# Designing a minibinder against a DUF2188 domain

A phenylalanine shows its ring on one strand of the target, at a site made of strands and a few loop residues. The target is a DUF2188 domain-containing protein from an unclassified Phenylobacterium, possibly just one domain of it. All structures and binding changes here are model predictions, not observations.

The target sequence: MAKYAVFTIGQLWSLHSSEGWTRAYPTRAAAMAAAAEALTNEDEDSELHLQDETGFLVKARIENFLHP

The 82-residue starting minibinder: SNELLHVLPVGPGEQGGRYDLSVILSEDKDPSDFSNARVYSFEPKSKKKLDKAVKILKDYKDKGKEITVDELEEIVEEIQNQ

Structure prediction before any mutation:
Amino acid sequence: MAKYAVFTIGQLWSLHSSEGWTRAYPTRAAAMAAAAEALTNEDEDSELHLQDETGFLVKARIENFLHP
Amino acid sequence: SNELLHVLPVGPGEQGGRYDLSVILSEDKDPSDFSNARVYSFEPKSKKKLDKAVKILKDYKDKGKEITVDELEEIVEEIQNQ
């Protein structure tokens, strides 16, 4: 249902939802942790996209961020 | 050409004490599909410039108007030079 993107915004990291809301975090790891938590409340069909070094959003395998 | 999916202003009350504007552009028309999307970020010099940029870009988004990367950069540059 909702899909998520993590990308930089200024010197912060943003978690953005396809539903239109955004939250900023001090680090990429914090934004990624928040994304993982948000995804536990979604169907398994939900997606996370991560900003690559060129600025494009690339779909990520969420499992890599749910393994501590 | 591209369509603006989201316009994301951040002001001084958002930590960091500065203005930031990020936009998500996509070649696809589906606002829930980030697969062909790219994030462009700008640092407006003032709240007035941030508000101006947001108003113009949200008009594009609300009307579903296509925008090129060159047009986006031109709009932001014009506002920043005012």

Each candidate makes substitutions in the baseline, the best binder so far, and is compared with it.

## I24->V and A37->V

Is this candidate likely to gain or lose affinity? Likely to lose it. Binder position 24, on the second strand, gives up a carbon, while loop position 37 gains a branched side chain. Neither design docks convincingly, so no contact explains the loss.

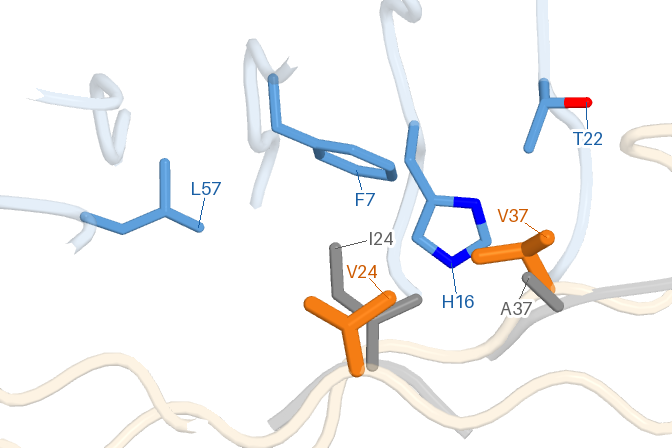
A37->V and I24->V are overlaid near target F7, H16 and L57, with old side chains gray, new ones orange and target residues blue. These views use one predicted model apiece and draw its polar contacts as dashes; the discussion ignores those that don't recur across predictions.

## L8->R and V39->W

Is the predicted effect on affinity positive, negative or null? Negative. The binder's first strand gains a charge and its third a bulky ring. With the pose still uncertain, neither can be singled out.

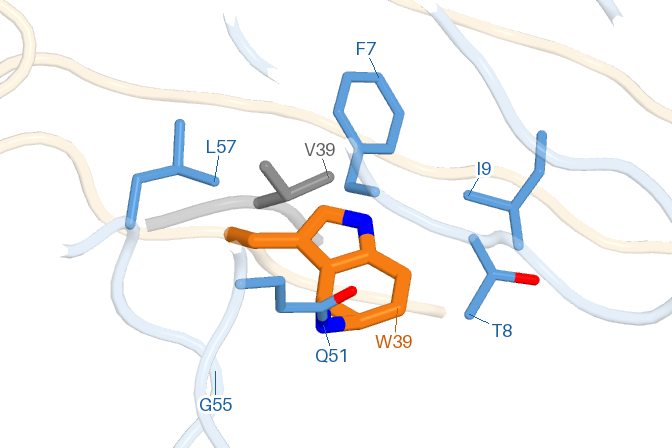
V39->W is shown with target F7, Q51, G55 and L57.

## P12->S

Would you expect this candidate to keep, gain or lose binding? It is predicted to keep it. Serine frees the backbone of the binder's first strand from proline's ring, but no reliable pose emerges.

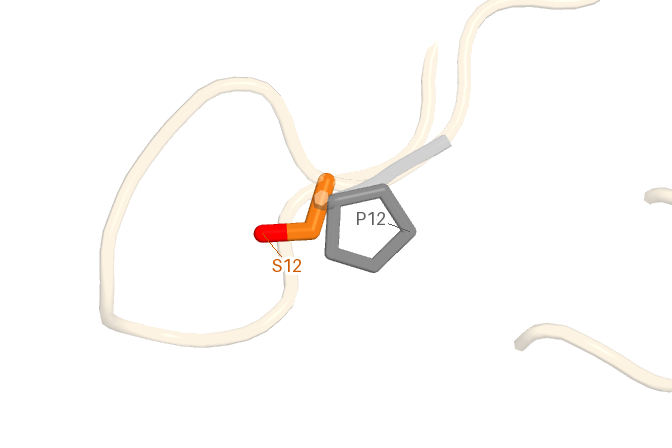
P12->S is overlaid on the new pose, with no target residue close enough to draw.

## Q15->N

Is a shorter amide likely to gain or lose affinity? Likely to gain it. The baseline has no dependable pose, whereas binder N15, on the first strand, rests against target G10 and Q11 and hydrogen-bonds to the Q11 backbone. The shorter side chain may hold its amide more steadily against this loop. This candidate becomes the baseline.

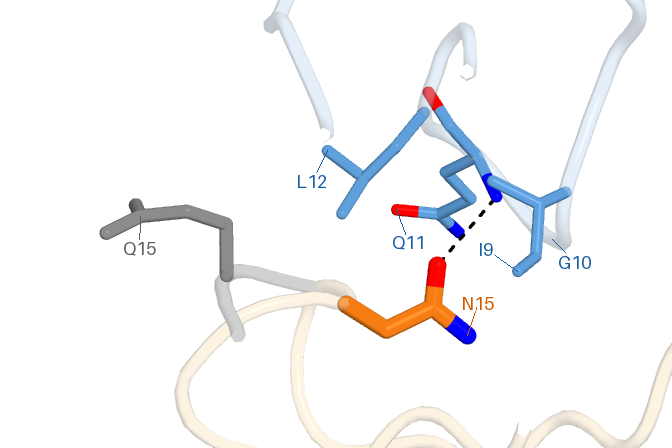
Q15->N is overlaid beside target G10, Q11 and L12.

## I24->L and F34->K

Is the modelled effect positive, negative or null? Strongly negative. In the baseline, binder I24 lies against target F7 and H16, and binder loop residue F34 nestles among target K3, Y4, A5, H16, S18, H49 and L57. The candidate has no trustworthy pose. Trading that ring for a flexible, charged chain is a plausible cause, but leucine's different branching may also matter.

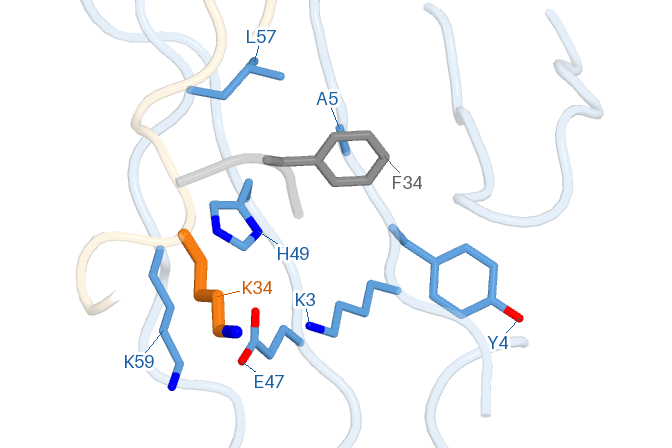
F34->K is laid onto the earlier pose near target Y4, A5, H49 and L57.

## P9->H and D28->S

Should this pair keep, gain or lose binding? The model predicts a large gain. Binder P9, on the first strand, has no lasting contact, but H9 packs against target F7, I9 and T22 and hydrogen-bonds to target S14. Binder loop position 28 makes no steady contact with either side chain.

Nearby, binder V7, P12 and S22 pick up target H16, L12 and F7 respectively, while binder H6 and L8 lose contacts. Histidine's ability both to pack and to hydrogen-bond makes it the likelier contributor, though it is not tested alone. Both substitutions carry forward.

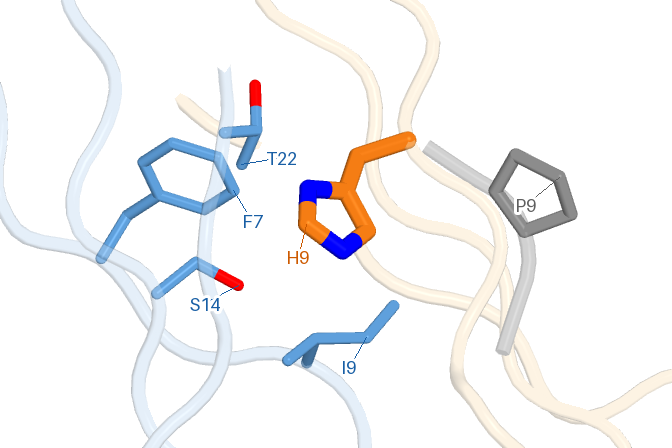
P9->H is overlaid among target F7, I9, S14 and T22.

## V7->N and L21->Y

Is affinity likely to rise or fall? Likely to fall sharply. Binder position 7, on the first strand, still meets target H16, and position 21, on the second, still only grazes target I9. The losses lie elsewhere: binder S22 drops its hydrogen bond to the target T8 backbone, binder I24 leaves target L57, and binder V39 leaves target Q51. Either substitution might disturb how the strands sit.

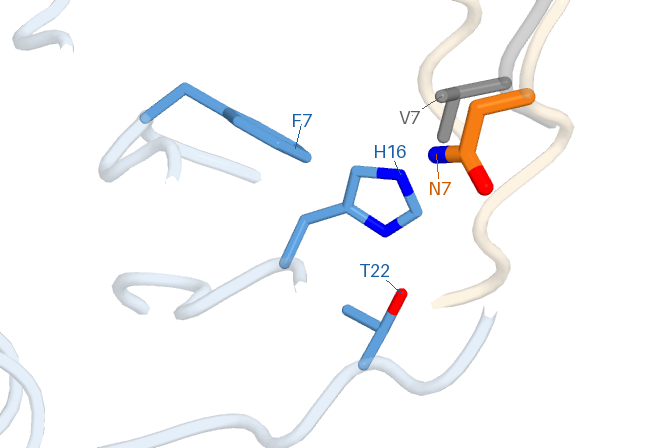
V7->N is shown with target F7, H16 and T22.

## S32->T

Is the predicted effect of an added methyl positive, negative or null? Null. Binder loop residue S32 brushes target K3 and S18, and threonine settles more fully against S18. The extra packing apparently counts for little, and the baseline stays.

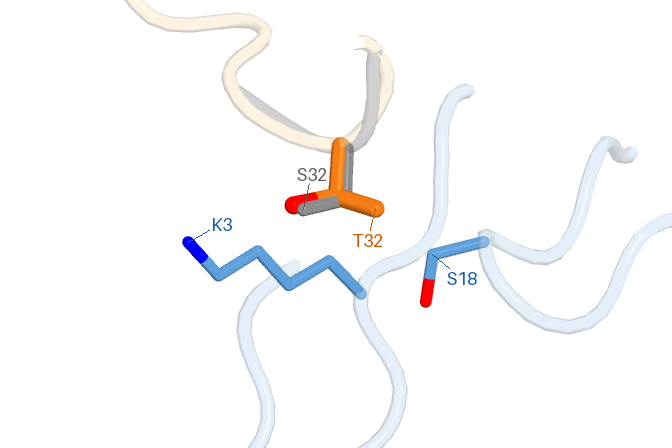
S32->T is shown beside target K3 and S18.

## F34->Y

Would you expect an added hydroxyl to keep, gain or lose binding? It is predicted to lose binding. Binder Y34 retains the packing on target K3, Y4, A5, H16, H49 and L57, and adds hydrogen bonds to H16 and to the backbone of H16 and S18. These may not repay the cost of stripping water from the hydroxyl. More hydrogen bonds need not mean a better design.

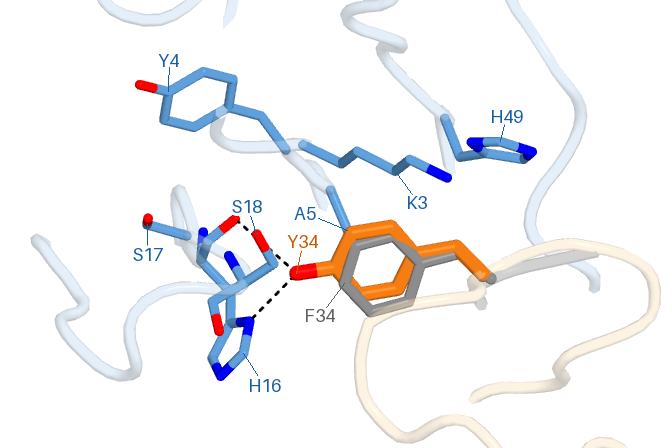
F34->Y is shown among target K3, Y4, A5, H16, S18 and H49.

## L21->Y

On its own, is this substitution likely to gain or lose affinity? Likely to lose a great deal. Tyrosine, like leucine, merely skims target I9. Yet binder H9 trades packing on target F7 and I9 for H16, and binder V7 loses H16. New contacts from binder H9 to target T22 and binder N15 to target L12 do not compensate.

The large ring may unsettle the neighboring strand. Since it suffices for a large predicted loss, the earlier pairing says little about V7->N.

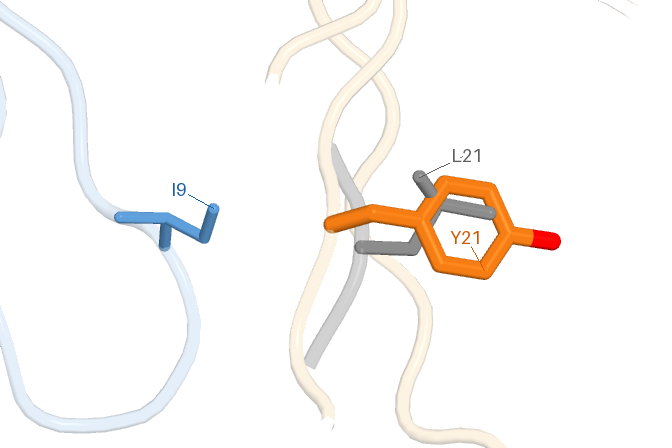
L21->Y is shown next to target I9.

## I24->Y

Is the computed effect positive, negative or null? Strongly negative. Binder I24 fits against target F7 and L57, and with tyrosine the model no longer finds a credible pose. This hydrophobic spot probably suits isoleucine's shape and cannot take a long, polar-tipped ring.

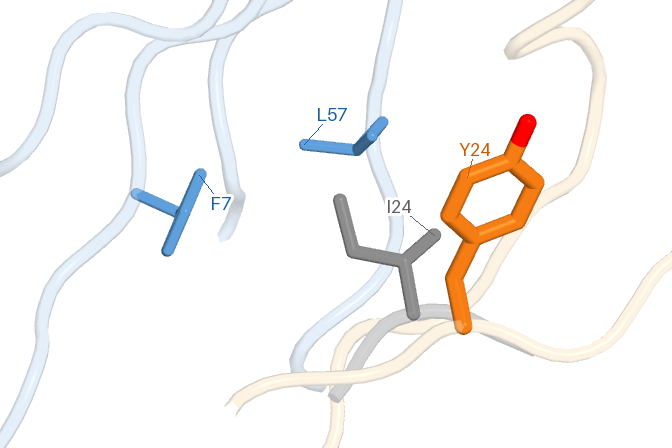
I24->Y is shown with target F7 and L57.

## E14->Y, R18->E and D20->E

Should this candidate keep, gain or lose binding? The prediction is a heavy loss. In the baseline, binder E14 on the first strand has no lasting contact. On the second, binder R18 grazes target G10 and Q11, and binder D20 packs against target I9 and G10. The candidate has no reliable pose, and the new ring, reversed charge and longer acid cannot be told apart as causes.

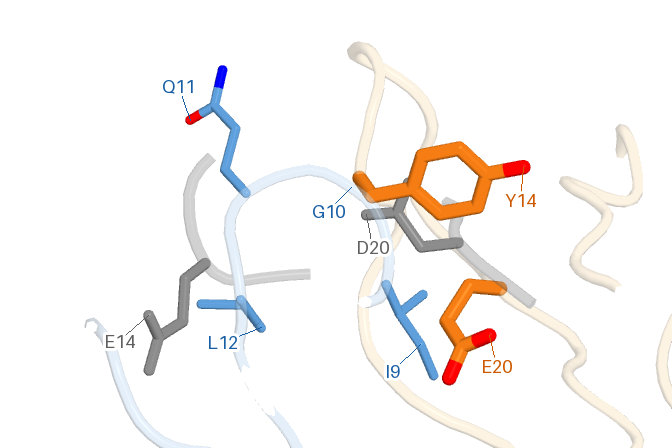
D20->E and E14->Y are shown near target I9, G10, Q11 and L12.

## N15->Q, I24->T and A37->F

Are these substitutions likely to gain or lose affinity? Likely to lose much of it. Binder Q15 gives up asparagine's light touch on target Q11, and binder T24 only skims target F7 and I9, where isoleucine packs on F7 and L57. Binder F37 reaches target F7, H16 and L57, but alanine's backbone hydrogen bond to L57 is gone.

The pose shifts, pulling binder H9 off target F7, S14 and T22 and onto L12. The new ring may wedge the partners out of register, though none of the substitutions is isolated.

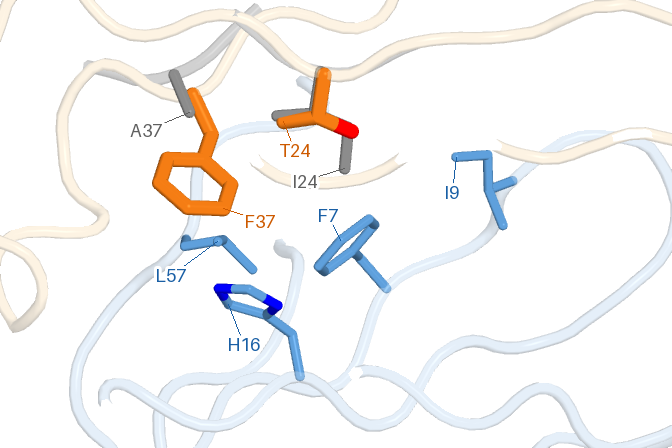
A37->F and I24->T are overlaid near target F7, I9, H16 and L57.

## P12->S and N36->G

Is the predicted effect positive, negative or null? Positive, and both substitutions carry forward. Binder P12 packs on target L12, whereas serine just grazes target I9. Binder loop residue N36 brushes target F56 and L57, and glycine only F56. Binder H9 takes over target H16 from binder V7, while losing target I9 and S14.

These contacts do not explain the gain, though a freer backbone might. P12->S alone was neutral earlier, but in a design with no settled pose, so the credit remains open.

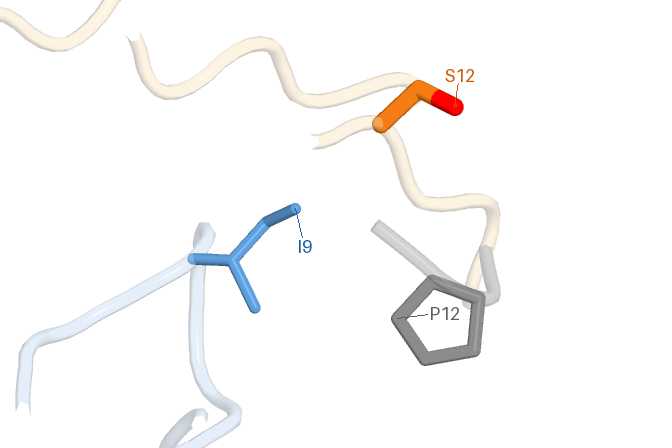
P12->S is overlaid beside target I9.

## G13->A, L21->M and E77->K

Would you expect this candidate to keep, gain or lose binding? It is predicted to gain, and becomes the baseline. On the binder's first strand, G13 hardly reaches target I9, while alanine packs against it. Binder M21 brushes I9 too, where leucine now has no steady contact. Binder position 77, on the second helix, makes no lasting contact either way. Better nonpolar cover for target I9 is a reasonable guess, but the three are not separated.

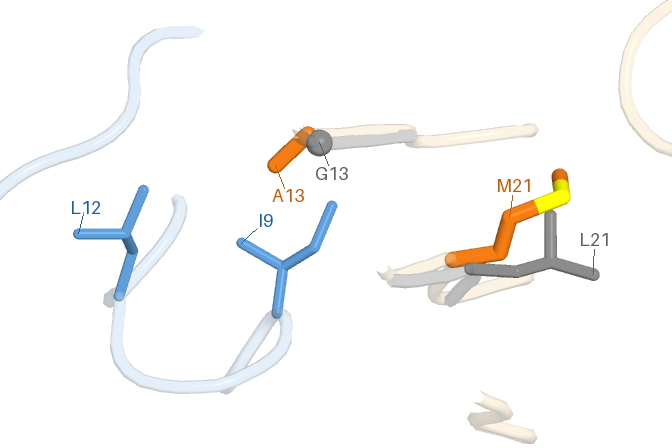
G13->A and L21->M are shown with target I9 and L12.

## S32->N and F34->K

Is this pair likely to gain or lose affinity? Likely to lose it by a wide margin. Binder N32 packs on target K3 and makes a backbone hydrogen bond to it, where serine only brushes it. Binder K34, however, keeps just H49 and L57 of the target residues that surround phenylalanine. The vacated pocket is the probable cause, although lysine is never tried alone.

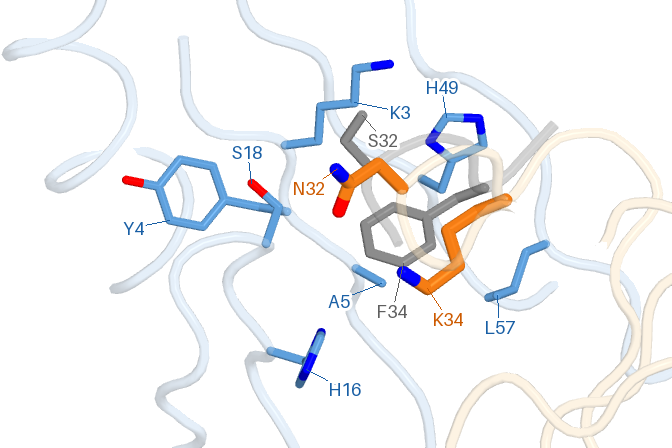
F34->K and S32->N are shown among target K3, Y4, A5, H16, S18, H49 and L57.

## P31->G

Is the modelled effect of a more flexible loop positive, negative or null? Null. Binder position 31 touches target S18 lightly with either residue, and binder H9 loses target F7 at no evident cost. The baseline stays.

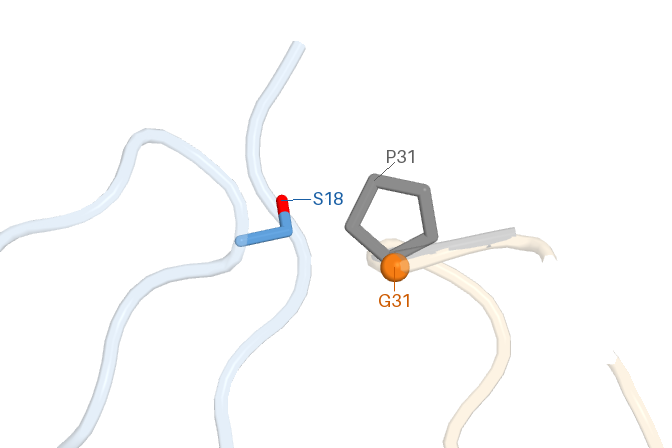
P31->G is shown near target S18.

## M21->I

Should a branched side chain here keep, gain or lose binding? It is expected to keep it. Binder I21 grazes target I9 as methionine does, and binder H9 again slips off target F7. The position seems to accept aliphatic chains of this size, unlike tyrosine. The baseline keeps methionine.

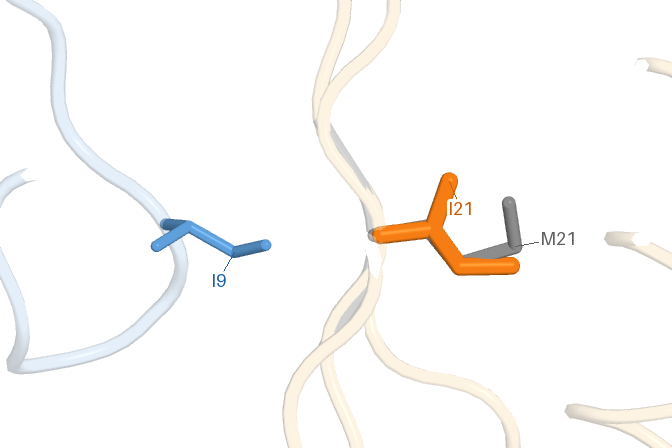
M21->I is shown next to target I9.

## What the target wants

The best design carries P9->H, P12->S, G13->A, Q15->N, L21->M, D28->S, N36->G and E77->K. It has a confidently modelled interface and is predicted to bind far better than the start.

Its sequence: SNELLHVLHVGSAENGGRYDMSVILSESKDPSDFSGARVYSFEPKSKKKLDKAVKILKDYKDKGKEITVDELEEIVKEIQNQ

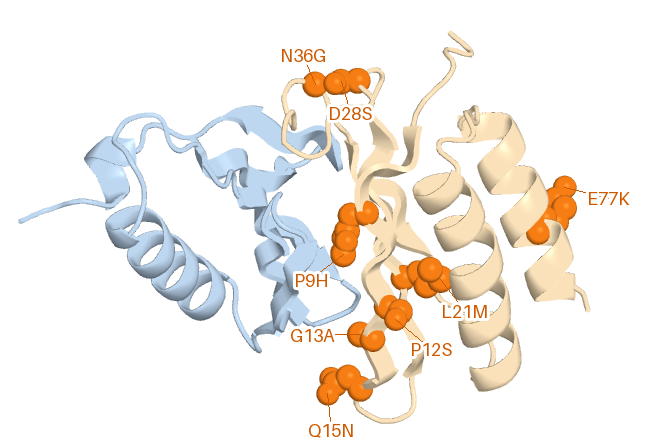
The whole complex is shown with the target pale blue, the binder pale orange and side chains that differ from the start as orange spheres.

The predictions favor hydrophobic cover for target F7 and L57 from binder I24 and V39, with binder F34 filling the pocket around target Y4, A5, H16 and H49. Backbone hydrogen bonds join binder A37 to target L57 and binder V39 to target G55, while binder R38 lies against target F56.

Across the rest of the site, they favor histidine at binder position 9, against target F7, H16 and T22, and compact side chains near target I9. Binder A13, D20 and S22 pack there, S22 hydrogen-bonds to the target T8 backbone, and binder N15 meets target L12. Binder position 21 is best kept aliphatic, while loop positions 31 and 32 tolerate the small changes tried.

The predictions disfavor tyrosine at binder positions 21, 24 and 34. Lysine at 34 and larger side chains at 37 also look risky, though both appear only alongside other substitutions.